Student: The target is a universal stress protein from Spirulina, with this sequence: MDKTPDQAIPFAEPKAITRILVAVDPRNTNPQVFAQALHLAQLHQSELHICHCLHDLLPPASGAFAGGSLGMYGGSFSPELFEQSQSLIQQEWERVNLWLQQFIDQAQSQGVKATAHHGEGDPGFYICKAAQDWHADLVVVGRRGRSGISEMLMGSVSNHVVHHAPCAVFVVQ

The starting design is a 71-residue minibinder: GIYTIVYHFRDEDNDYIPGTEKEMEPVETDSLKELFKAYNEAAEEGKKALEEYMKEHGVKNVKLQVNIFSH

Folding the sequences together gives this model.
Amino acid sequence: MDKTPDQAIPFAEPKAITRILVAVDPRNTNPQVFAQALHLAQLHQSELHICHCLHDLLPPASGAFAGGSLGMYGGSFSPELFEQSQSLIQQEWERVNLWLQQFIDQAQSQGVKATAHHGEGDPGFYICKAAQDWHADLVVVGRRGRSGISEMLMGSVSNHVVHHAPCAVFVVQ
Amino acid sequence: GIYTIVYHFRDEDNDYIPGTEKEMEPVETDSLKELFKAYNEAAEEGKKALEEYMKEHGVKNVKLQVNIFSH
Repeated sequence: MDKTPDQAIPFAEPKAITRILVAVDPRNTNPQVFAQALHLAQLHQSELHICHCLHDLLPPASGAFAGGSLGMYGGSFSPELFEQSQSLIQQEWERVNLWLQQFIDQAQSQGVKATAHHGEGDPGFYICKAAQDWHADLVVVGRRGRSGISEMLMGSVSNHVVHHAPCAVFVVQ
Repeated sequence: GIYTIVYHFRDEDNDYIPGTEKEMEPVETDSLKELFKAYNEAAEEGKKALEEYMKEHGVKNVKLQVNIFSH
């Protein structure tokens, strides 16, 4: 009996998708963005990184300077107004942290290792930088402002990510 | 669902190179596994197209970007 072991024919290997970054936004109500990112992480046994950009959380710096109307000079500094703006910022950070923890808990309940991060600034730039710094293999984002036009229209955030992310992008409808 | 897979090229500064975008035939599937099999096929085609592009234009360090859009 002279059978030899079968030789495997080389094929192109599937792309490794081991680090998935998903951008979530409570103002965009598409639950499929996170759901599909999570499903992909299960399928590929990937680590999931969940991020959010706090675009509208900038304190009104002018709110800390009451009485200023002279153009050349600001108003007087108001410690009370400054403290109110800082307290609002802190409350929003805590709320975002609690909200992001829900995604982590959901991923963990499905056996997916997950971390989360949030930052401030322009969402498109933030997402691309987060993907670069975390070495993501795939970025998952939602589409915004789209309807039954034959063109593939996207919001400014997803359009920026598609054109600047350092890795593949999955845009979820 | 219905998905479109698109690839394009970027220079070494990660900037999009105009005119290099290619849209693959739409994929209709209910399986993310099938979708990402199609993604891998598009990536293989894109790699070949990238090699041809670099040879034709005498450039190096051009990168392939492959994106997936759901509808």

Where does it sit?

Tutor: Its third strand pairs with the target strand around Val169 and Val171, while its helix covers a neighboring patch around target Leu40. All structures and outcomes here are computed predictions, and none is measured experimentally.

Student: What does S70A do, in the binder's third strand?

Tutor: It ranks far lower than the start. Ser70 pairs with target Val171, rests against Val172 and hydrogen-bonds to the Gln173 backbone. Alanine lacks the hydroxyl, which may matter, but the variant has no reliable placement to inspect.

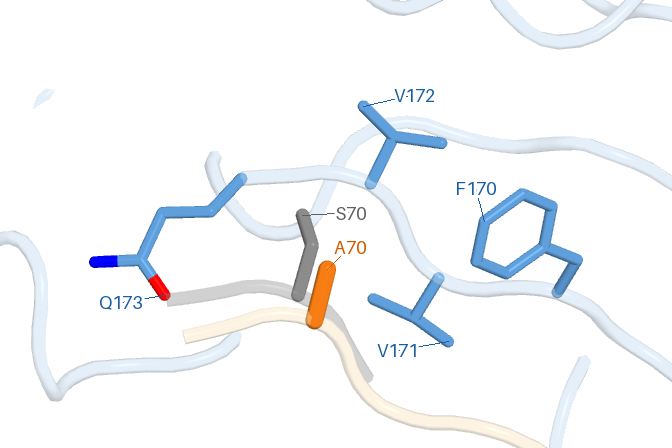
S70A, with the old side chain gray, the new one orange, and target Phe170 to Gln173 blue. Here and below, any dashes link polar atoms that lie close in one sampled model; only those that persist from model to model count as bonds in the text.

Student: And Y3W together with N67S?

Tutor: The pair ranks lower. Tyr3, in the first strand, lies against target Phe170, and Asn67, in the third, hydrogen-bonds to the target's Val169 backbone. A bulkier ring or a shorter polar group could disturb these contacts, but the pose is uncertain and the substitutions cannot be separated.

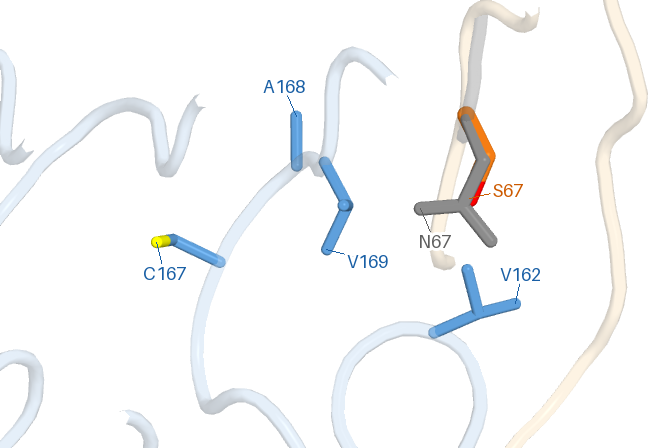
N67S overlaid on the earlier pose, with target Val162 and Cys167 to Val169.

Student: What about V6R, in the first strand?

Tutor: This ranks lower too. Val6 has no consistent target contact and the variant cannot be placed reliably, so contacts leave the result unexplained.

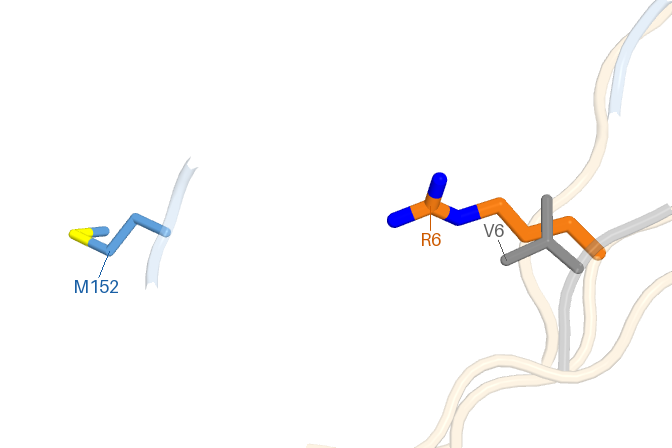
V6R with target Met152.

Student: How does F36E fare, in the helix?

Tutor: It ranks far lower. Phe36 nestles among target Ile17, Leu40 and Leu138. Burying a charge among these hydrophobic side chains is probably costly, and no dependable pose emerges.

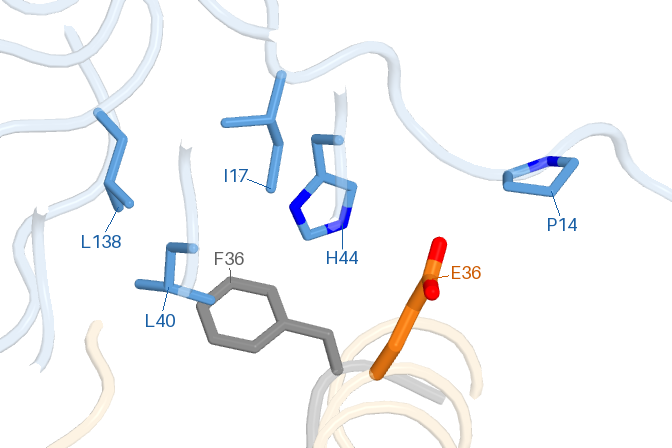
F36E overlaid on the earlier pose, with target Ile17, Leu40 and Leu138.

Student: And L32I, in the same helix?

Tutor: That variant ranks lower. Leu32 lies against target His39 and Leu40, whereas with isoleucine the binder sits elsewhere, and this residue only grazes Gln86, Ile89 and Gln90. Branching closer to the backbone may fit the original patch poorly.

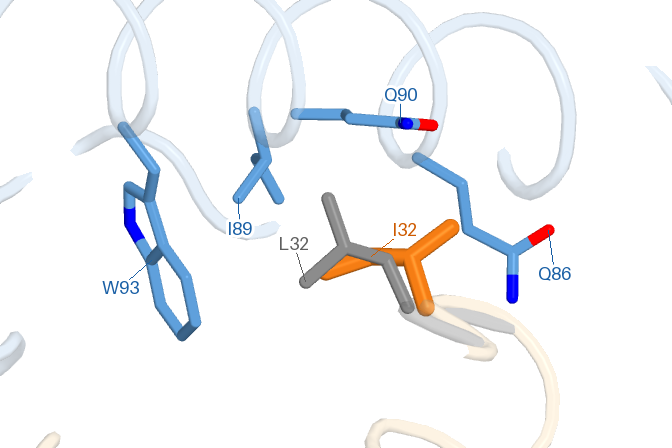
L32I with target Gln86, Ile89 and Gln90, the old binder overlaid on the new pose.

Student: What happens with Y39F?

Tutor: It ranks higher and becomes the working design, the basis for further comparisons. Tyr39, in the helix, touches target Lys15 and Ala168, while Phe39 touches Pro14 and Ala168. A ring without the hydroxyl plausibly suits these nonpolar neighbors better.

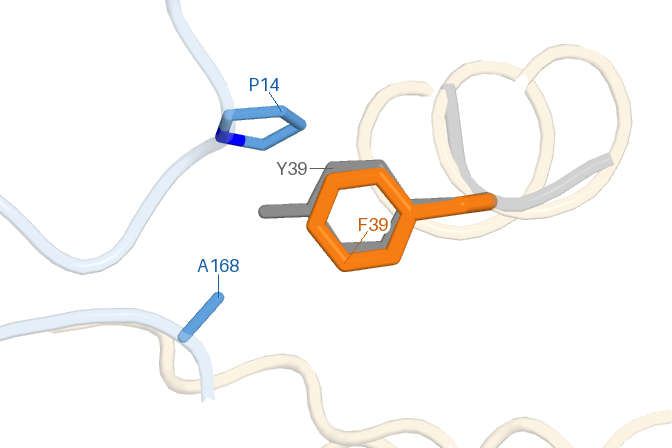
Y39F with target Pro14 and Ala168, the old binder overlaid on the new pose.

Student: And F69L, in the third strand?

Tutor: It ranks far lower than the working design. Phe69 spans target Met154, Val162 and Val171, but leucine reaches only Val171, and binder Phe36 loses a contact with target His44. Leucine is hydrophobic too, yet apparently too small to fill this space.

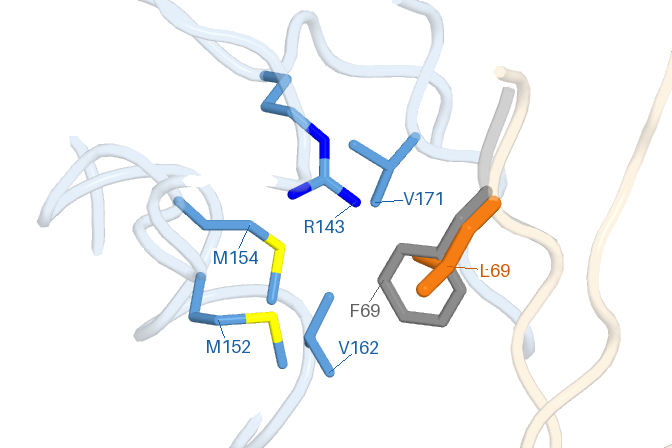
F69L with target Met154, Val162 and Val171.

Student: What of K33L with N61R?

Tutor: Together they rank lower. Helix position 33 touches target Leu43 either way, and loop position 61 has no lasting contact before or after. Binder Phe36 loses target His44, but which substitution is responsible is unclear.

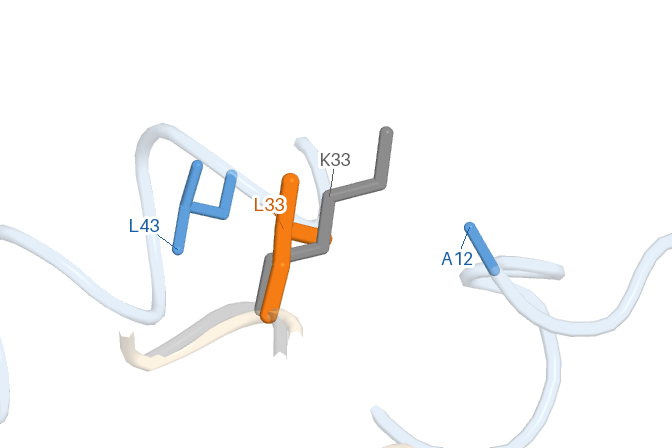
K33L with target Ala12 and Leu43.

Student: How about R10Y, in the first strand?

Tutor: The variant ranks far lower. Arg10 hydrogen-bonds to the backbone of target Val162, His163 and Ala165 and leans on His164. Tyrosine keeps none of this, and the binder shifts: its Asn14 loses a hydrogen bond to target His164, its Leu35 leaves Phe170, and its Phe36 leaves His44. The rigid ring may be hard to accommodate.

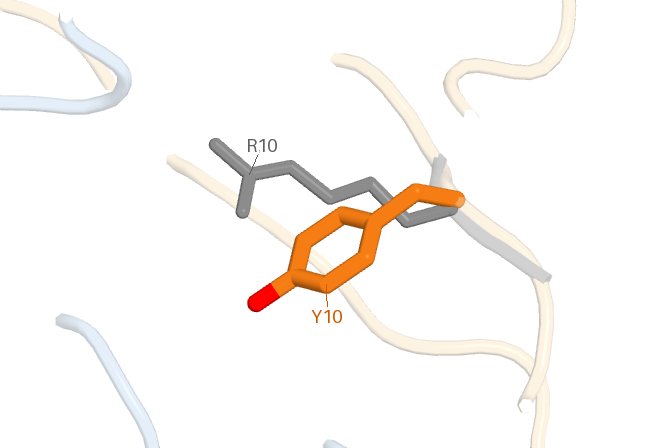
R10Y, with the old binder overlaid on the new pose.

Student: And F69W?

Tutor: This also ranks far lower, without a trustworthy pose. Tryptophan may be too large for the space among target Met154, Val162 and Val171. Together with the leucine result, that suggests a close fit around phenylalanine.

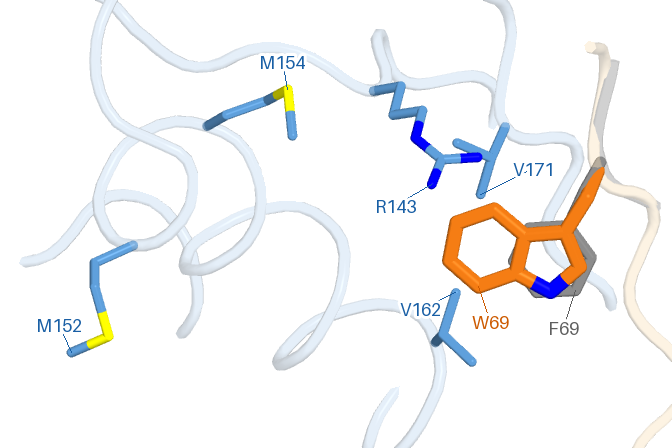
F69W with target Met154, Val162 and Val171.

Student: What do R10I and E21R do together?

Tutor: They rank far lower. Ile10 loses arginine's hydrogen bonds and merely brushes target Ala165, the pose shifts, and binder Asn14 loses its bond to target His164. Loop position 21 has no stable contact either way, so position 10 is the likelier cause, though it is not isolated.

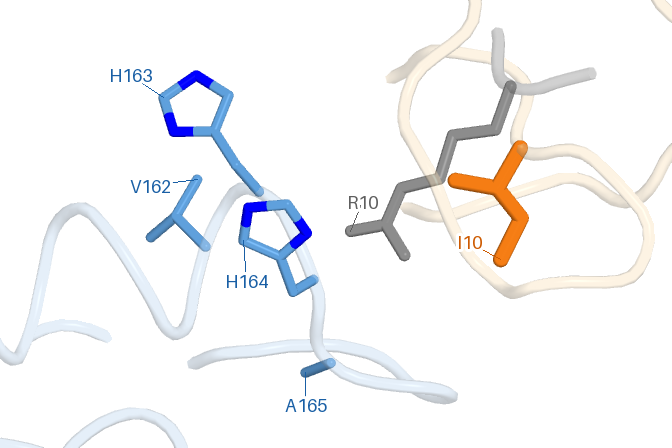
R10I with target Val162 to Ala165.

Student: And K60R?

Tutor: It ranks about the same, so the working design keeps lysine. The substitution preserves the positive charge at a loop position where neither residue steadily engages the target.

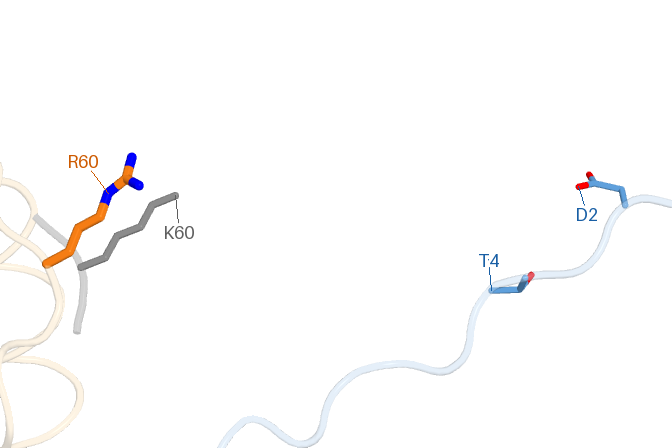
K60R with target Asp2 and Thr4.

Student: How does L32V compare?

Tutor: Valine ranks far lower. In the working design Leu32 reaches target Gln36, His39, Leu40 and Phe170. Val32 keeps His39 and Leu40 and adds Leu43, but loses Gln36 and Phe170. It is shorter and, like isoleucine, branches at the beta carbon, which helices tend to disfavor. Leucine's shape seems to matter.

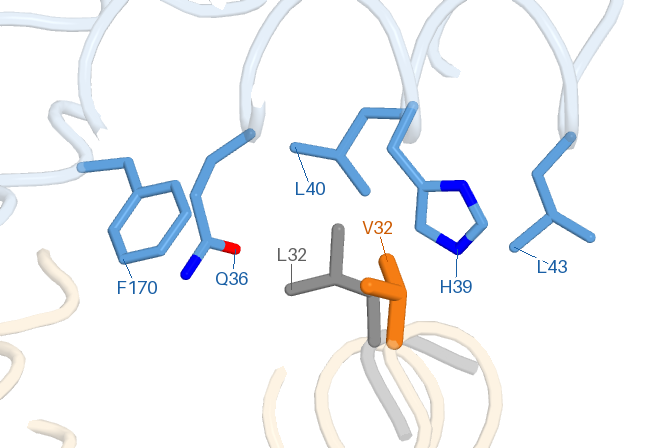
L32V with target Gln36, His39, Leu40, Leu43 and Phe170.

Student: What about S70A, now with Phe39 present?

Tutor: It ranks lower. Ala70 retains backbone pairing with target Val171, and gains contact with Val172 and a backbone hydrogen bond to Arg143, but the bond to Gln173 disappears. Both alanine variants suggest that serine's hydroxyl helps secure the strand's end.

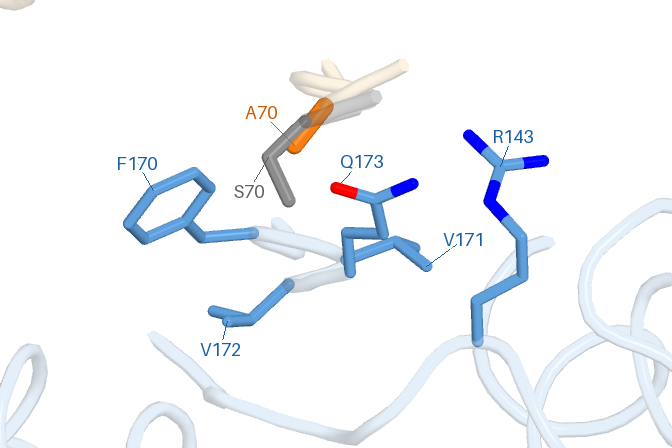
S70A with target Arg143 and Phe170 to Gln173.

Student: And V66I, in the same strand?

Tutor: This one ranks higher and is carried forward. Val66 only skims target Pro14, Ala168 and Val169, whereas Ile66 forms a backbone hydrogen bond with Val169. Binder Asn67 gives up its own bond to Val169 and settles against target Val162. Isoleucine's side chain cannot hydrogen-bond, so its extra bulk presumably helps by adjusting how the strand sits.

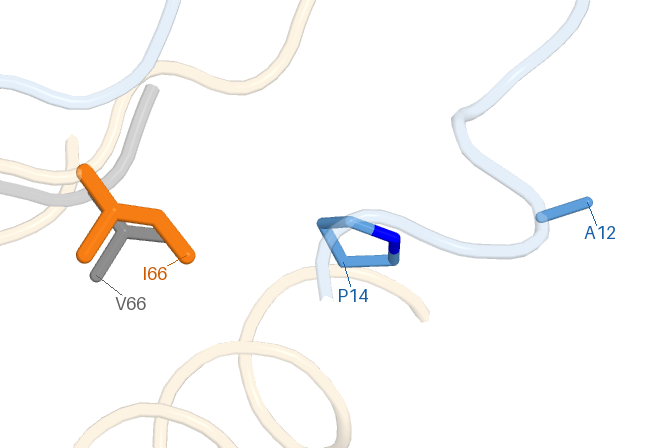
V66I with target Ala12 and Pro14.

Student: What comes of R10S with K47N?

Tutor: The pair ranks higher, and both join the working design. Ser10 keeps none of arginine's contacts with target Val162 to Ala165, and Asn47, in the helix, gains only a faint touch on target Phe11. However, binder Asn14 trades its bond to target His164 for contact with Ala165 and Pro166, and binder Asp15 now hydrogen-bonds to His164. Small serine may let this loop settle where tyrosine and isoleucine do not, although neither substitution can be credited alone.

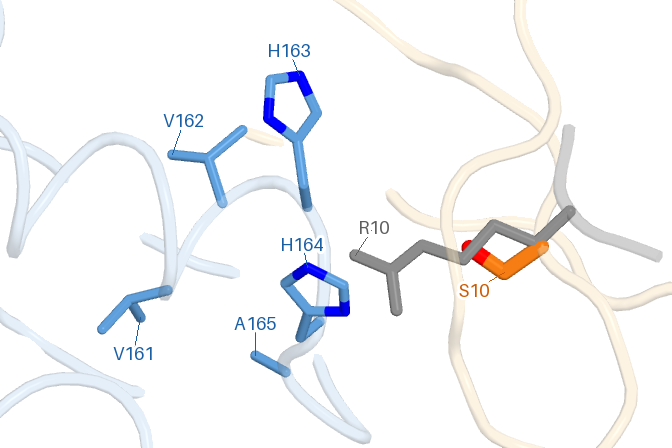
R10S with target Val161 to Ala165.

Student: And N14Y with F36Q?

Tutor: That combination ranks far lower, and the binder adopts a different pose. Tyr14 loses asparagine's contacts with target Ala165 and Pro166, while position 36 leaves Leu40, His44 and Leu138 for Phe82. As with glutamate, a polar residue at 36 probably suits that patch poorly, but Tyr14 may contribute.

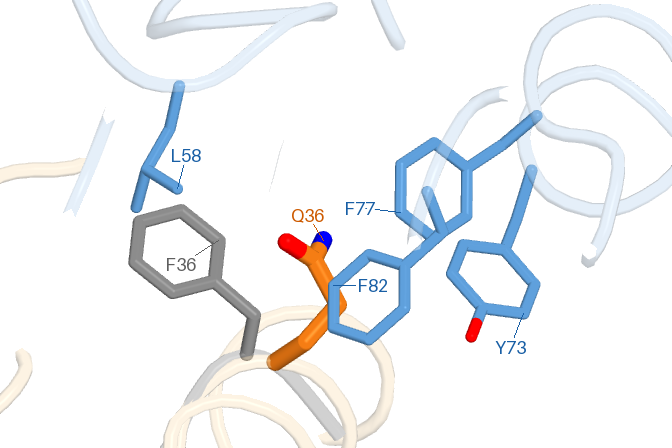
F36Q with target Phe77 and Phe82, the old binder overlaid on the new pose.

Student: Which design is best overall?

Tutor: The one carrying R10S, Y39F, K47N and V66I. It ranks far higher than the start and has a confidently predicted interface. Its sequence is: GIYTIVYHFSDEDNDYIPGTEKEMEPVETDSLKELFKAFNEAAEEGNKALEEYMKEHGVKNVKLQINIFSH

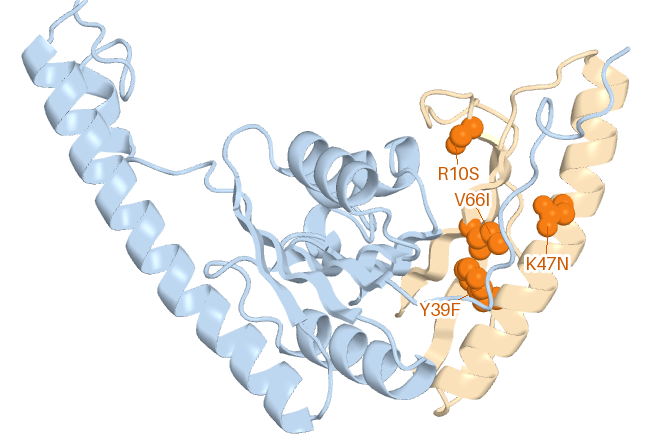
The final complex, with the target pale blue, the binder pale orange and the substituted side chains as orange spheres.

Student: So what does this target want from a binder?

Tutor: The predictions favor a strand that pairs with target Val169 and Val171 through the backbones of binder Ile66, Ile68 and Ser70. Along it, they prefer serine to alanine at 70, and phenylalanine to leucine or tryptophan at 69.

On the binder's helix, they favor hydrophobic side chains of particular shapes: Leu32 against target His39 and Leu40, Phe36 against Leu40 and Leu138, and Phe39 against Pro14 and Ala168. The binder's loop from Asn14 to Tyr16 covers target His163 to Pro166, in a design with small Ser10, favored so far only in combination with Asn47.

They disfavor beta-branched residues at 32, charged and probably other polar residues at 36, and tyrosine or probably isoleucine at 10.